The starting design is a 92-residue minibinder that lays its strands and loops against helices of TsaB, the dimerization subunit of the tRNA threonylcarbamoyltransferase complex, from Candidatus Saccharibacteria. All structures and binding effects described here are computed, not measured.

Target sequence: MKLYLDTSTPQTILRLDETEYRIDLGNQLAEKLLQVLHQKLQENHADWTDISEITFMAGPGSFTGLRIGAAIVNTLADQLDIPLFKSTGEQVPVILPDYGRPANITPPKK

Starting binder: GEEYLFEFEFKGDTFQVYLVLEDDDEDGVQFFTIKKIDSDGTIINSSAVVLSKSYDGDDIYYSVNFFFDKKSYYLKLRENEDGWSLVEVSEI

Here is the predicted structure of the unmutated complex.
Amino acid sequence: MKLYLDTSTPQTILRLDETEYRIDLGNQLAEKLLQVLHQKLQENHADWTDISEITFMAGPGSFTGLRIGAAIVNTLADQLDIPLFKSTGEQVPVILPDYGRPANITPPKK
Amino acid sequence: GEEYLFEFEFKGDTFQVYLVLEDDDEDGVQFFTIKKIDSDGTIINSSAVVLSKSYDGDDIYYSVNFFFDKKSYYLKLRENEDGWSLVEVSEI
């Protein structure tokens, strides 16, 4: 079962294969995301071990939302030993969120 | 770097809570590492991000989610002048 997650706005988008859920978690994202994800798996007669890959919308978007989502998918991918992708299709070992800063014309000093 | 805070028992399992000490990359964000210790001393590492922080007087509360061995957990921590303590743990 493929998992897609987007926590970049107060409305969380969760997709299990072709079934999409839009859930207004708002300020409860940190406390509820993992529970809601587990509930949706169970509604589809599945559990954590049925997840074969994770795709995460890494940004741009909400600073807080992206951090919470990234932490959860990084933990799940590591603990379940499954591949992790950005929404671009790029496979990554870990999600590093893009917080949607305005376009920076001046390169970072480093 | 990690700093040991405390350990707790839940449903026969022992968990250790660590504060992740950040370098220069993330300002103001608190991470925790939760380590499960089973009966033969095996440690299973997990990481959690604290993004739900609240205050009650001098107390700071942290809501932490973590995942071990096909189970998901909710953890609430308290930080104050007396140190760190567990407020709540539940399986979710």
């Amino acid at each position: 079962m493929k998992l897609y997650l987007d926590t970049s706005t107060p409305q969380t988008i969760l997709r299990l294969d072709e079934t999409e859920y839009r859930i207004d978690l708002g300020n409860q994202l940190a406390e509820k995301l993992l529970q809601v994800l587990h509930q949706k798996l169970q509604e589809n007669h599945a559990d954590w071990t049925d997840i074969s890959e994770i795709t995460f919308m890494a940004g741009p978007g909400s600073f807080t939302g992206l951090r919470i989502g990234a932490a959860i998918v990084n933990t799940l991918a590591d603990q379940l030993d499954i591949p992790l992708f950005k929404s671009t299709g790029e496979q990554v070992p870990v999600i590093l969120p893009d917080y949607g800063r305005p376009a920076n014309i001046t390169p970072p000093k480093k | 770097g990690e700093e040991y805070l405390f350990e707790f028992e839940f449903k026969g399992d022992t968990f250790q809570v660590y504060l992740v000490l950040e370098d220069d990359d993330e300002d103001g964000v608190q991470f925790f590492t939760i380590k499960k210790i089973d009966s033969d001393g095996t440690i299973i590492n997990s990481s959690a991000v604290v993004l739900s922080k609240s205050y009650d007087g001098d107390d700071i509360y942290y809501s932490v989610n973590f995942f071990f061995d096909k189970k998901s957990y909710y953890l609430k921590l308290r930080e104050n002048e007396d140190g760190w303590s567990l407020v709540e743990v539940s399986e979710i």

On binder strand 5, Phe67 sits among target Trp48, Leu76, Gln79 and Leu80, while Asn65 hydrogen-bonds to the backbone of target Ala30. Strand 4 runs past target Ala71, Thr75 and Gln79, and binder Glu26 forms a salt bridge with target Arg67. Each round mutates the baseline, the best binder so far.

## Round 1: Leu51, Phe68, Ile92

Leu51 goes to Phe, Phe68 to Val and Ile92 to Glu. On the target, Leu51 rests against Ala30 and Ile68, Phe68 grazes Gln79, and Ile92 meets Leu34 and Gln35, with a backbone hydrogen bond to His38.

Taken together, the mutations appear binding-neutral in the prediction, and the baseline stays. All three new residues make only faint contact, but binder Phe67 gains packing and Asp69 a backbone hydrogen bond to target Gln79, which may compensate.

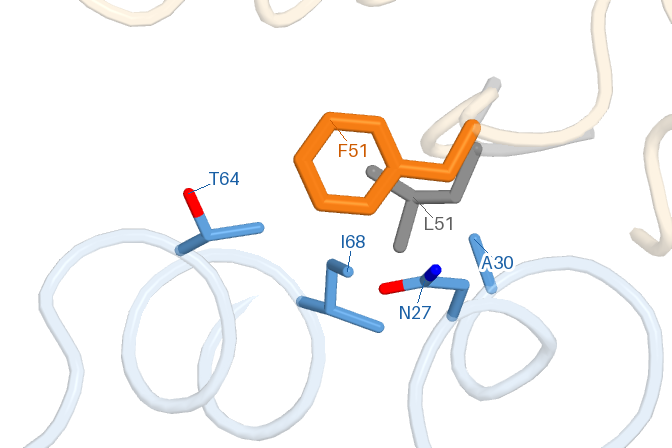
Leu51 to Phe, old binder overlaid on the new pose, with the old side chain gray, the new orange, and target Ala30, Ile68 and neighbors blue. These views use one predicted model apiece and draw its polar contacts as dashes; the text goes by what most predictions agree on, which may be fewer bonds.

## Round 2: Val29, Ser63

Val29, lying against target Arg67, becomes Asn, and Ser63, hydrogen-bonded to target Glu31, becomes Thr. The pair seems to diminish predicted affinity. No reliable pose emerges, so the cause remains open.

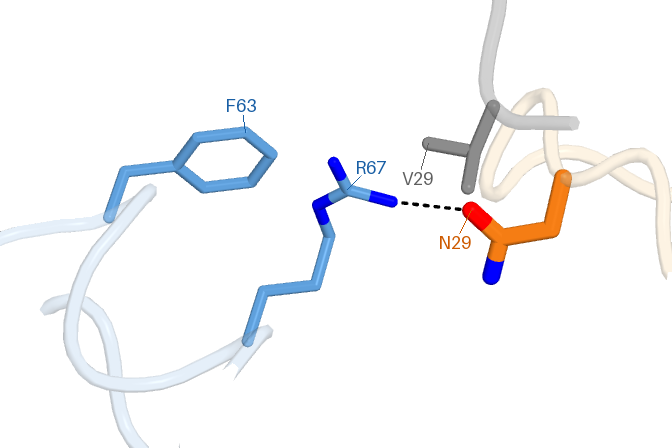
Val29 to Asn, near target Phe63 and Arg67.

## Round 3: Val29, Ser52

Val29 to Phe, beside target Arg67, accompanies Ser52 to Gly, where strand 4 brushes target Glu31. After these mutations, the binder is expected to lose affinity relative to the baseline. Its placement is uncertain. Glycine can loosen a strand, but is not tested alone here.

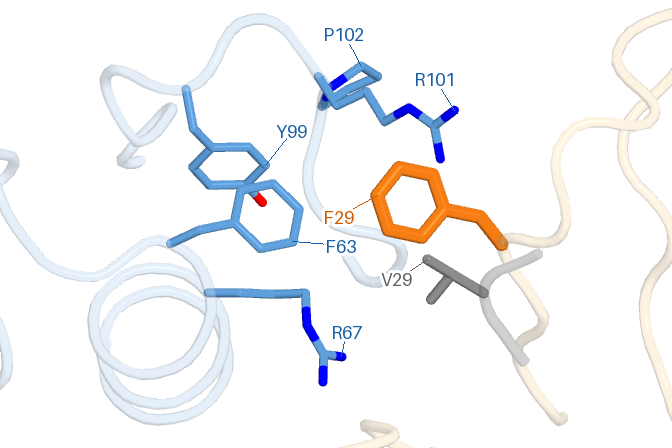
Val29 to Phe, with target Phe63, Arg67 and Tyr99.

## Round 4: Val29, Ser63, Ile92

Val29 becomes Lys, Ser63 becomes Tyr and Ile92 becomes Trp, replacing contacts with target Arg67, Glu31 and Leu34, respectively. This variant is predicted to bind worse. Charge repulsion or added bulk could be responsible, though there is no dependable structure to consult.

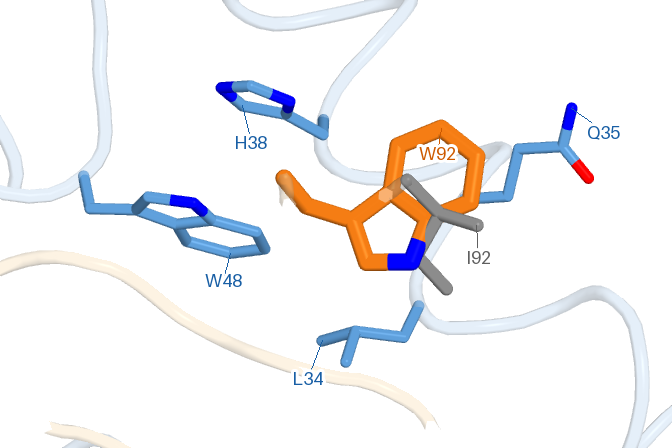
Ile92 to Trp, with target Leu34, Gln35, His38 and Trp48.

## Round 5: Asn65, Phe67

Asn65 to Ala removes the amide bonded to target Ala30, and Phe67 to Val removes the ring beside target Trp48 and Leu76. The variant's computed affinity is lower than the baseline's. Its pose is unresolved, and either a missing hydrogen bond or an underfilled hydrophobic patch could account for the loss.

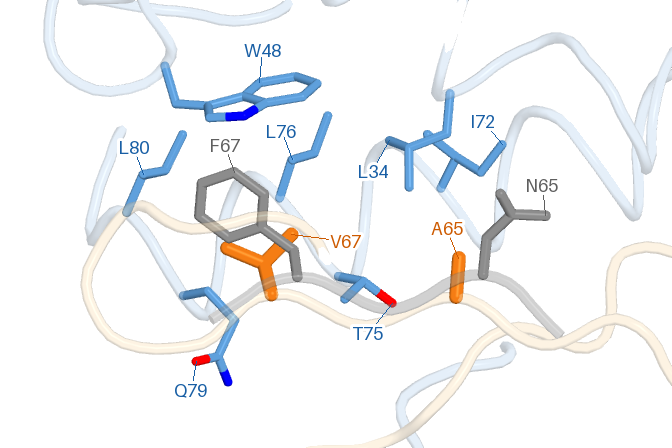
Phe67 to Val and Asn65 to Ala, with target Leu34, Trp48 and Leu76.

## Round 6: Ile92

Ile92, the terminal residue against target Leu34 and Gln35, becomes Lys. Predicted binding is weaker, with no settled pose. Since Glu was tolerated here among the mutations of round 1, positive charge may matter more than the loss of isoleucine.

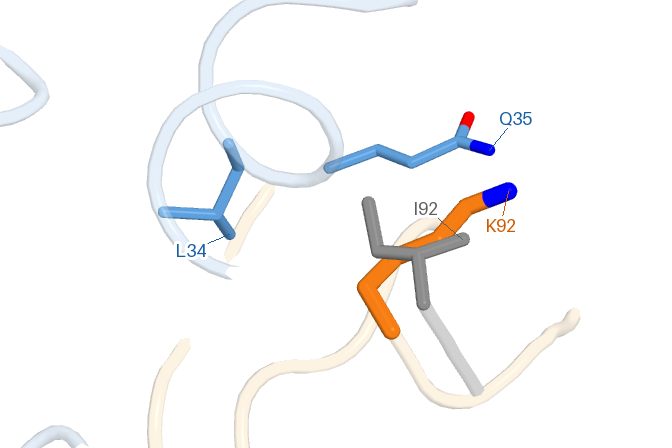
Ile92 to Lys, beside target Leu34 and Gln35.

## Round 7: Ile44

Ile44, on strand 4 and just within reach of target Gln79, becomes Glu. Taken on its own, the mutation appears to disfavor modelled binding. The variant cannot be placed reliably, and so slight an original contact does not explain the result.

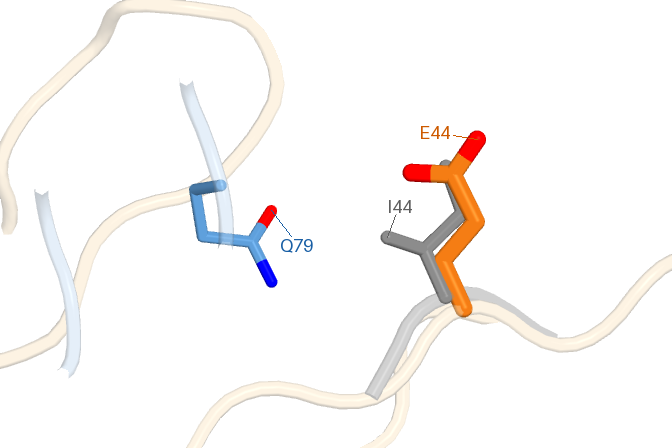
Ile44 to Glu near target Gln79, overlaid on the baseline pose.

## Round 8: Val29

Val29 to Phe now comes alone, on strand 3 beside target Arg67. It seems to leave predicted affinity intact, and the baseline stays. The binder shifts, Phe29 finds no lasting partner, and Asn45 loses its backbone hydrogen bond to target Gln79. The loss in round 3 therefore probably involves Gly52, alone or in combination.

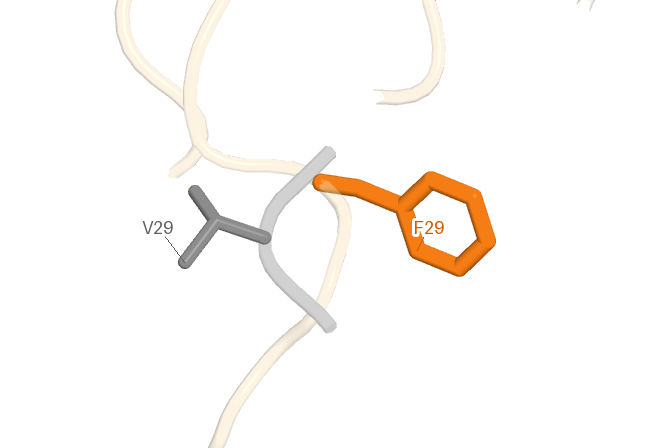
Val29 to Phe, old binder overlaid on the new pose, with no target residue near enough to draw.

## Round 9: Asn65, Lys70, Tyr74

Asn65 goes to Tyr, Lys70 to Asp and Tyr74 to Ser. On the target, Asn65 bonds to Ala30, Lys70 leans on Thr49 and Tyr74 skims Glu31. After these changes, the binder is expected to show a loss in affinity. No trustworthy pose is available to separate their effects.

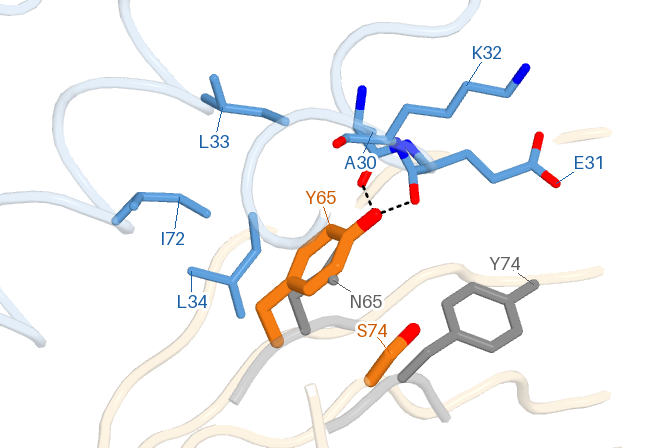
Asn65 to Tyr and Tyr74 to Ser, with target Ala30 through Leu34.

## Round 10: Ile44, Asn65

Ile44, at the fringe of target Gln79, becomes Phe, and Asn65, against target Ala30 and Leu34, becomes Glu. This variant is predicted to bind far worse. Its geometry is uncertain, but a carboxylate cannot donate a hydrogen bond as an amide does, which may contribute.

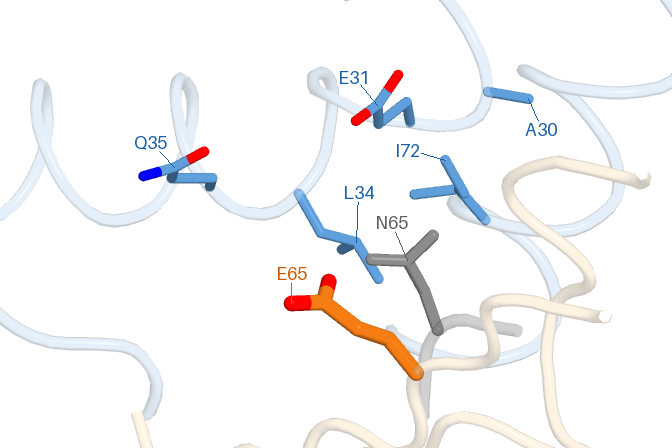
Asn65 to Glu, with target Ala30, Glu31 and Leu34.

## Round 11: Ser72, Tyr73

On strand 6, Ser72 becomes Arg and Tyr73 becomes Leu. The serine fits against target Leu34 and Trp48, while the tyrosine only grazes that leucine. Computed affinity is far lower than the baseline's, and no clear pose forms. A long, charged arginine may crowd this hydrophobic spot, although Leu73 could also be responsible.

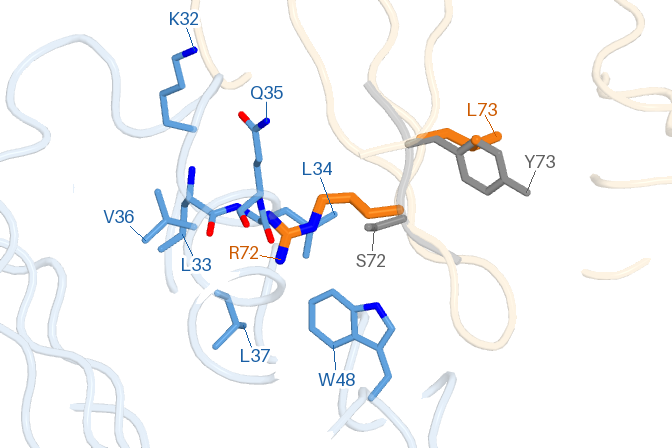
Ser72 to Arg and Tyr73 to Leu, overlaid on the baseline pose near target Leu34 and Trp48.

## Round 12: Ser52

Ser52, in light contact with target Glu31, becomes Lys. Predicted binding is stronger, and this variant becomes the baseline.

Lys52 holds no steady contact itself, but binder Asn65 now packs against target Glu31, and Asp69 gains a backbone hydrogen bond to target Gln79. Attraction between lysine and the nearby glutamate is a plausible cause, since opposite charges need not touch to interact.

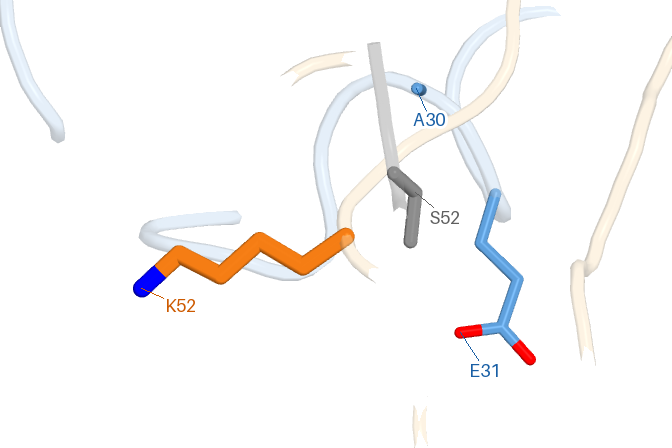
Ser52 to Lys, near target Ala30 and Glu31.

## Round 13: Asn65

Asn65 becomes Leu. In the current baseline it hydrogen-bonds to the backbone of target Glu31 and nestles against that residue and Leu34. Taken on its own, the mutation appears to disfavor predicted binding strongly.

No reliable pose results. Leucine is close to asparagine in size but its side chain cannot hydrogen-bond, suggesting that the site needs the amide. The losses in variants carrying Ala, Tyr or Glu here agree with that reading.

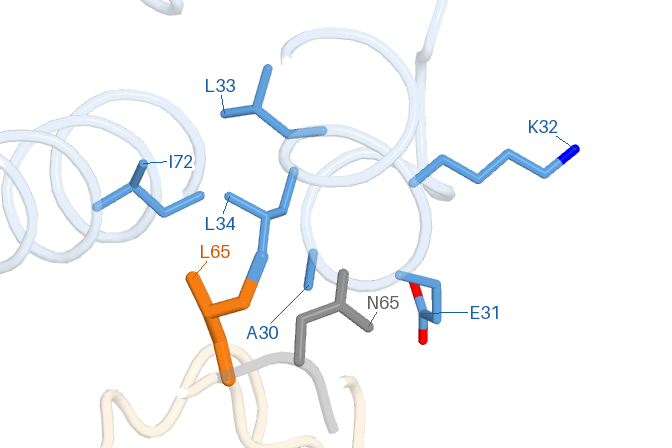
Asn65 to Leu, with target Ala30 through Leu34 and Ile72.

## Round 14: Val29, Asn65, Phe67

Val29, now against target Thr64, becomes Leu. Asn65 goes to Tyr beside target Glu31, and Phe67 to Gln beside target Trp48, Leu76 and Leu80. The combination seems to diminish modelled affinity greatly, leaving the pose undefined. Giving up both the backbone-binding amide and the hydrophobic ring is a likely reason.

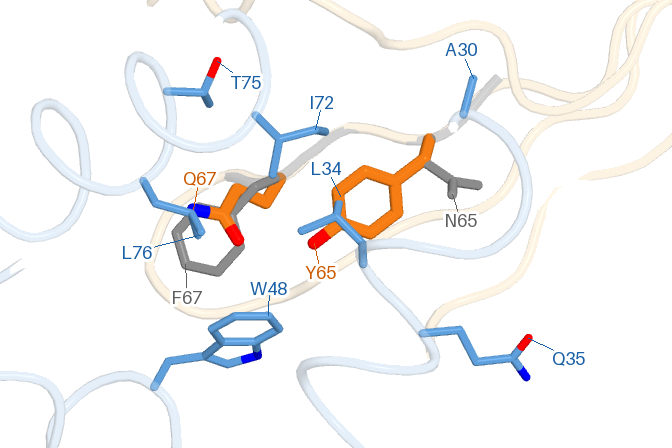
Phe67 to Gln and Asn65 to Tyr, overlaid on the baseline pose with target Ala30, Leu34, Trp48 and Leu76.

## Round 15: Phe31, Ala48, Phe68

Phe31 becomes Asp, Ala48 becomes Phe and Phe68 becomes Ile. Beforehand, Phe31 lies against target Arg67, Ala48 has no stable partner and Phe68 brushes target Gln79. After these mutations, the binder is expected to gain affinity, and all three are carried forward.

In a shifted pose, Asp31 forms a salt bridge with target Arg67, while binder Glu22 loses its own. Phe48 covers target Ala71, and Ile68 stays peripheral. Both the charge pairing and a large ring over a small alanine could help, but neither is isolated.

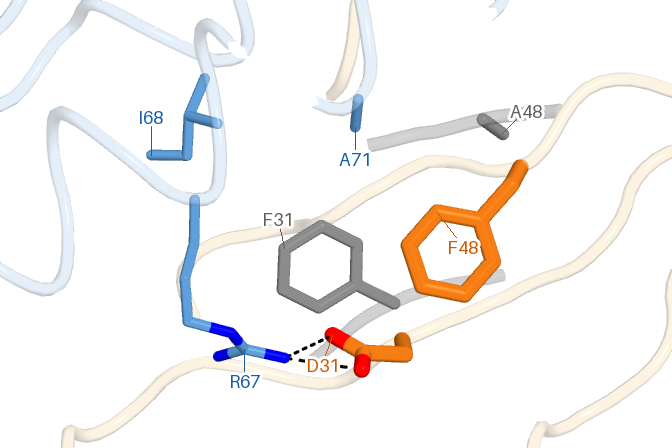
Phe31 to Asp and Ala48 to Phe, with target Arg67, Ile68 and Ala71.

## Round 16: Ser47

Ser47, on strand 4 and by now scarcely touching target Thr75, becomes Val. The variant is predicted to bind better and becomes the baseline.

Val47 packs against target Thr75 and Gln79. Neighboring Phe48 gains a backbone hydrogen bond to target Thr75 and reaches Thr106, though binder Asn45, Ser46 and Val50 lose contacts. Valine's branched side chain suits a strand and adds nonpolar surface, probably seating this segment better on the helix.

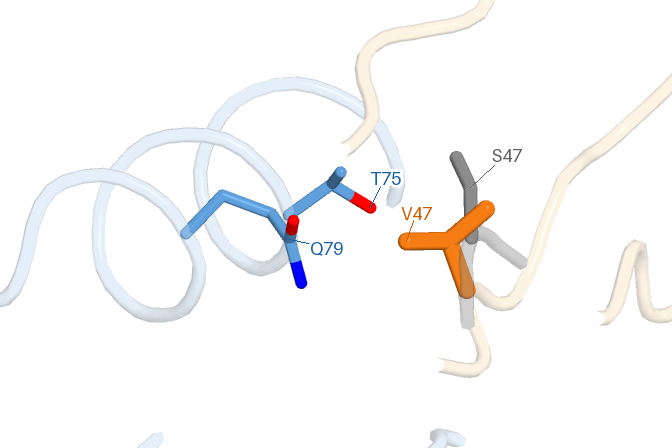
Ser47 to Val, with target Thr75 and Gln79.

## Round 17: Phe48

Phe48, whose ring spans target Ala71, Asn104, Ile105 and Thr106, becomes Ile. Computed affinity is far lower than the baseline's. Ile48 only skims target Ala71 and Thr75, and the backbone hydrogen bond to the latter is gone. Hydrophobicity alone seems insufficient, and the ring's reach and flat face probably matter.

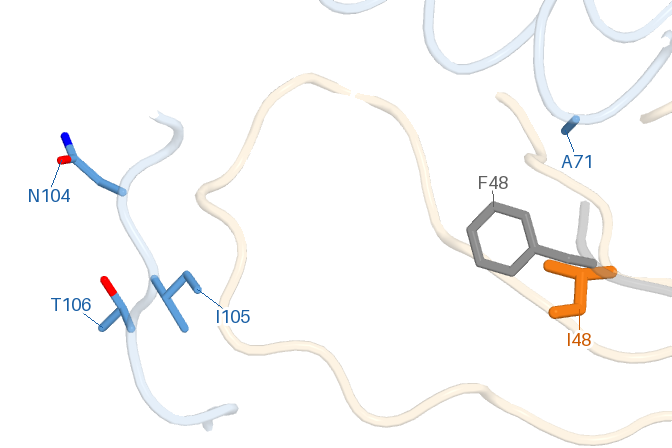
Phe48 to Ile, with target Ala71 and Asn104 through Thr106.

## Round 18: Leu51, Val64

Leu51, which no longer has a steady target contact, becomes Ala, and Val64, grazing target Ala30 and Glu31, becomes Thr. Predicted binding is stronger, and both mutations join the baseline.

Ala51 lightly touches target Ala30, and Thr64 sits much as valine did. Binder Ser63 gains packing against target Glu31, while Val29, Phe48 and Lys52 lose some elsewhere. These contacts do not clearly explain the gain.

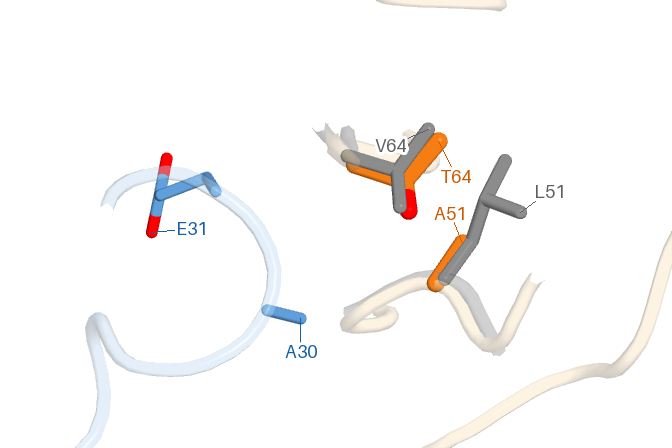
Val64 to Thr and Leu51 to Ala, near target Ala30 and Glu31.

## Round 19: Ile68, Ile92

Ile68, at the edge of target Gln79, becomes Tyr, and Ile92, against target Leu34, Gln35 and His38, becomes Asn. Taken together, the mutations appear to disfavor predicted binding.

Tyr68 remains marginal, and Asn92 retains only target Gln35. Binder Asp27 also loses its contacts with target Phe63 and Arg67. Reduced packing at the terminus may contribute, though Glu92 gave up similar contacts in round 1 without a net cost.

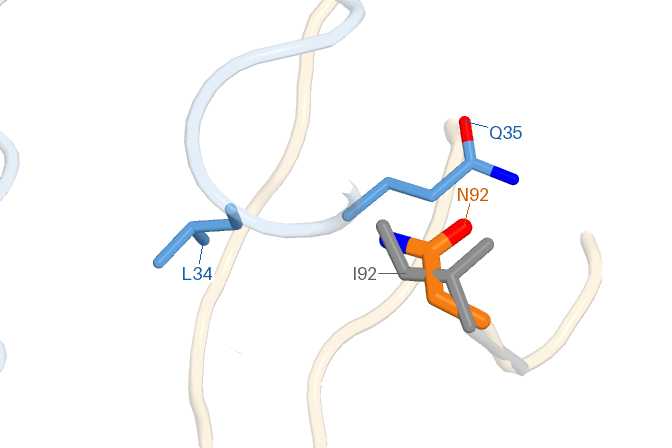
Ile92 to Asn, beside target Leu34 and Gln35.

## The resulting design

The best design is that of round 18, predicted to bind far better than the start, with a confidently modelled interface. It carries Phe31 to Asp, Ser47 to Val, Ala48 to Phe, Leu51 to Ala, Ser52 to Lys, Val64 to Thr and Phe68 to Ile.

Final binder: GEEYLFEFEFKGDTFQVYLVLEDDDEDGVQDFTIKKIDSDGTIINSVFVVAKKSYDGDDIYYSTNFFIDKKSYYLKLRENEDGWSLVEVSEI

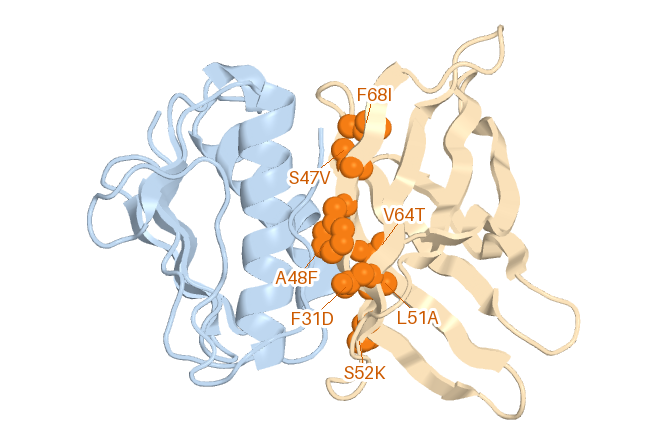
The final complex, target pale blue and binder pale orange, with side chains that differ from the start as orange spheres.

## What the target wants

The predictions favor a small amide at binder position 65, where Asn hydrogen-bonds to the target backbone at Glu31, Leu33 and Leu34. They also favor a broad ring at 48 over target Ala71, and a compact nonpolar side chain at 47 against target Thr75 and Gln79. Phe67 fills the hydrophobic patch around target Trp48, Leu76 and Leu80, although it is only ever replaced together with Asn65.

Around this core, the models favor complementary charges. In the final complex, binder Asp27 and Asp31 pair with target Arg67, and binder Lys52 pairs with target Glu31.

The predictions argue against replacing Asn65, trading Phe48 for Ile, or introducing Glu at 44 or Lys at 92. With less certainty, because these mutations come in combination, they also disfavor Gly at 52, Arg at 72 and a small or polar residue at 67.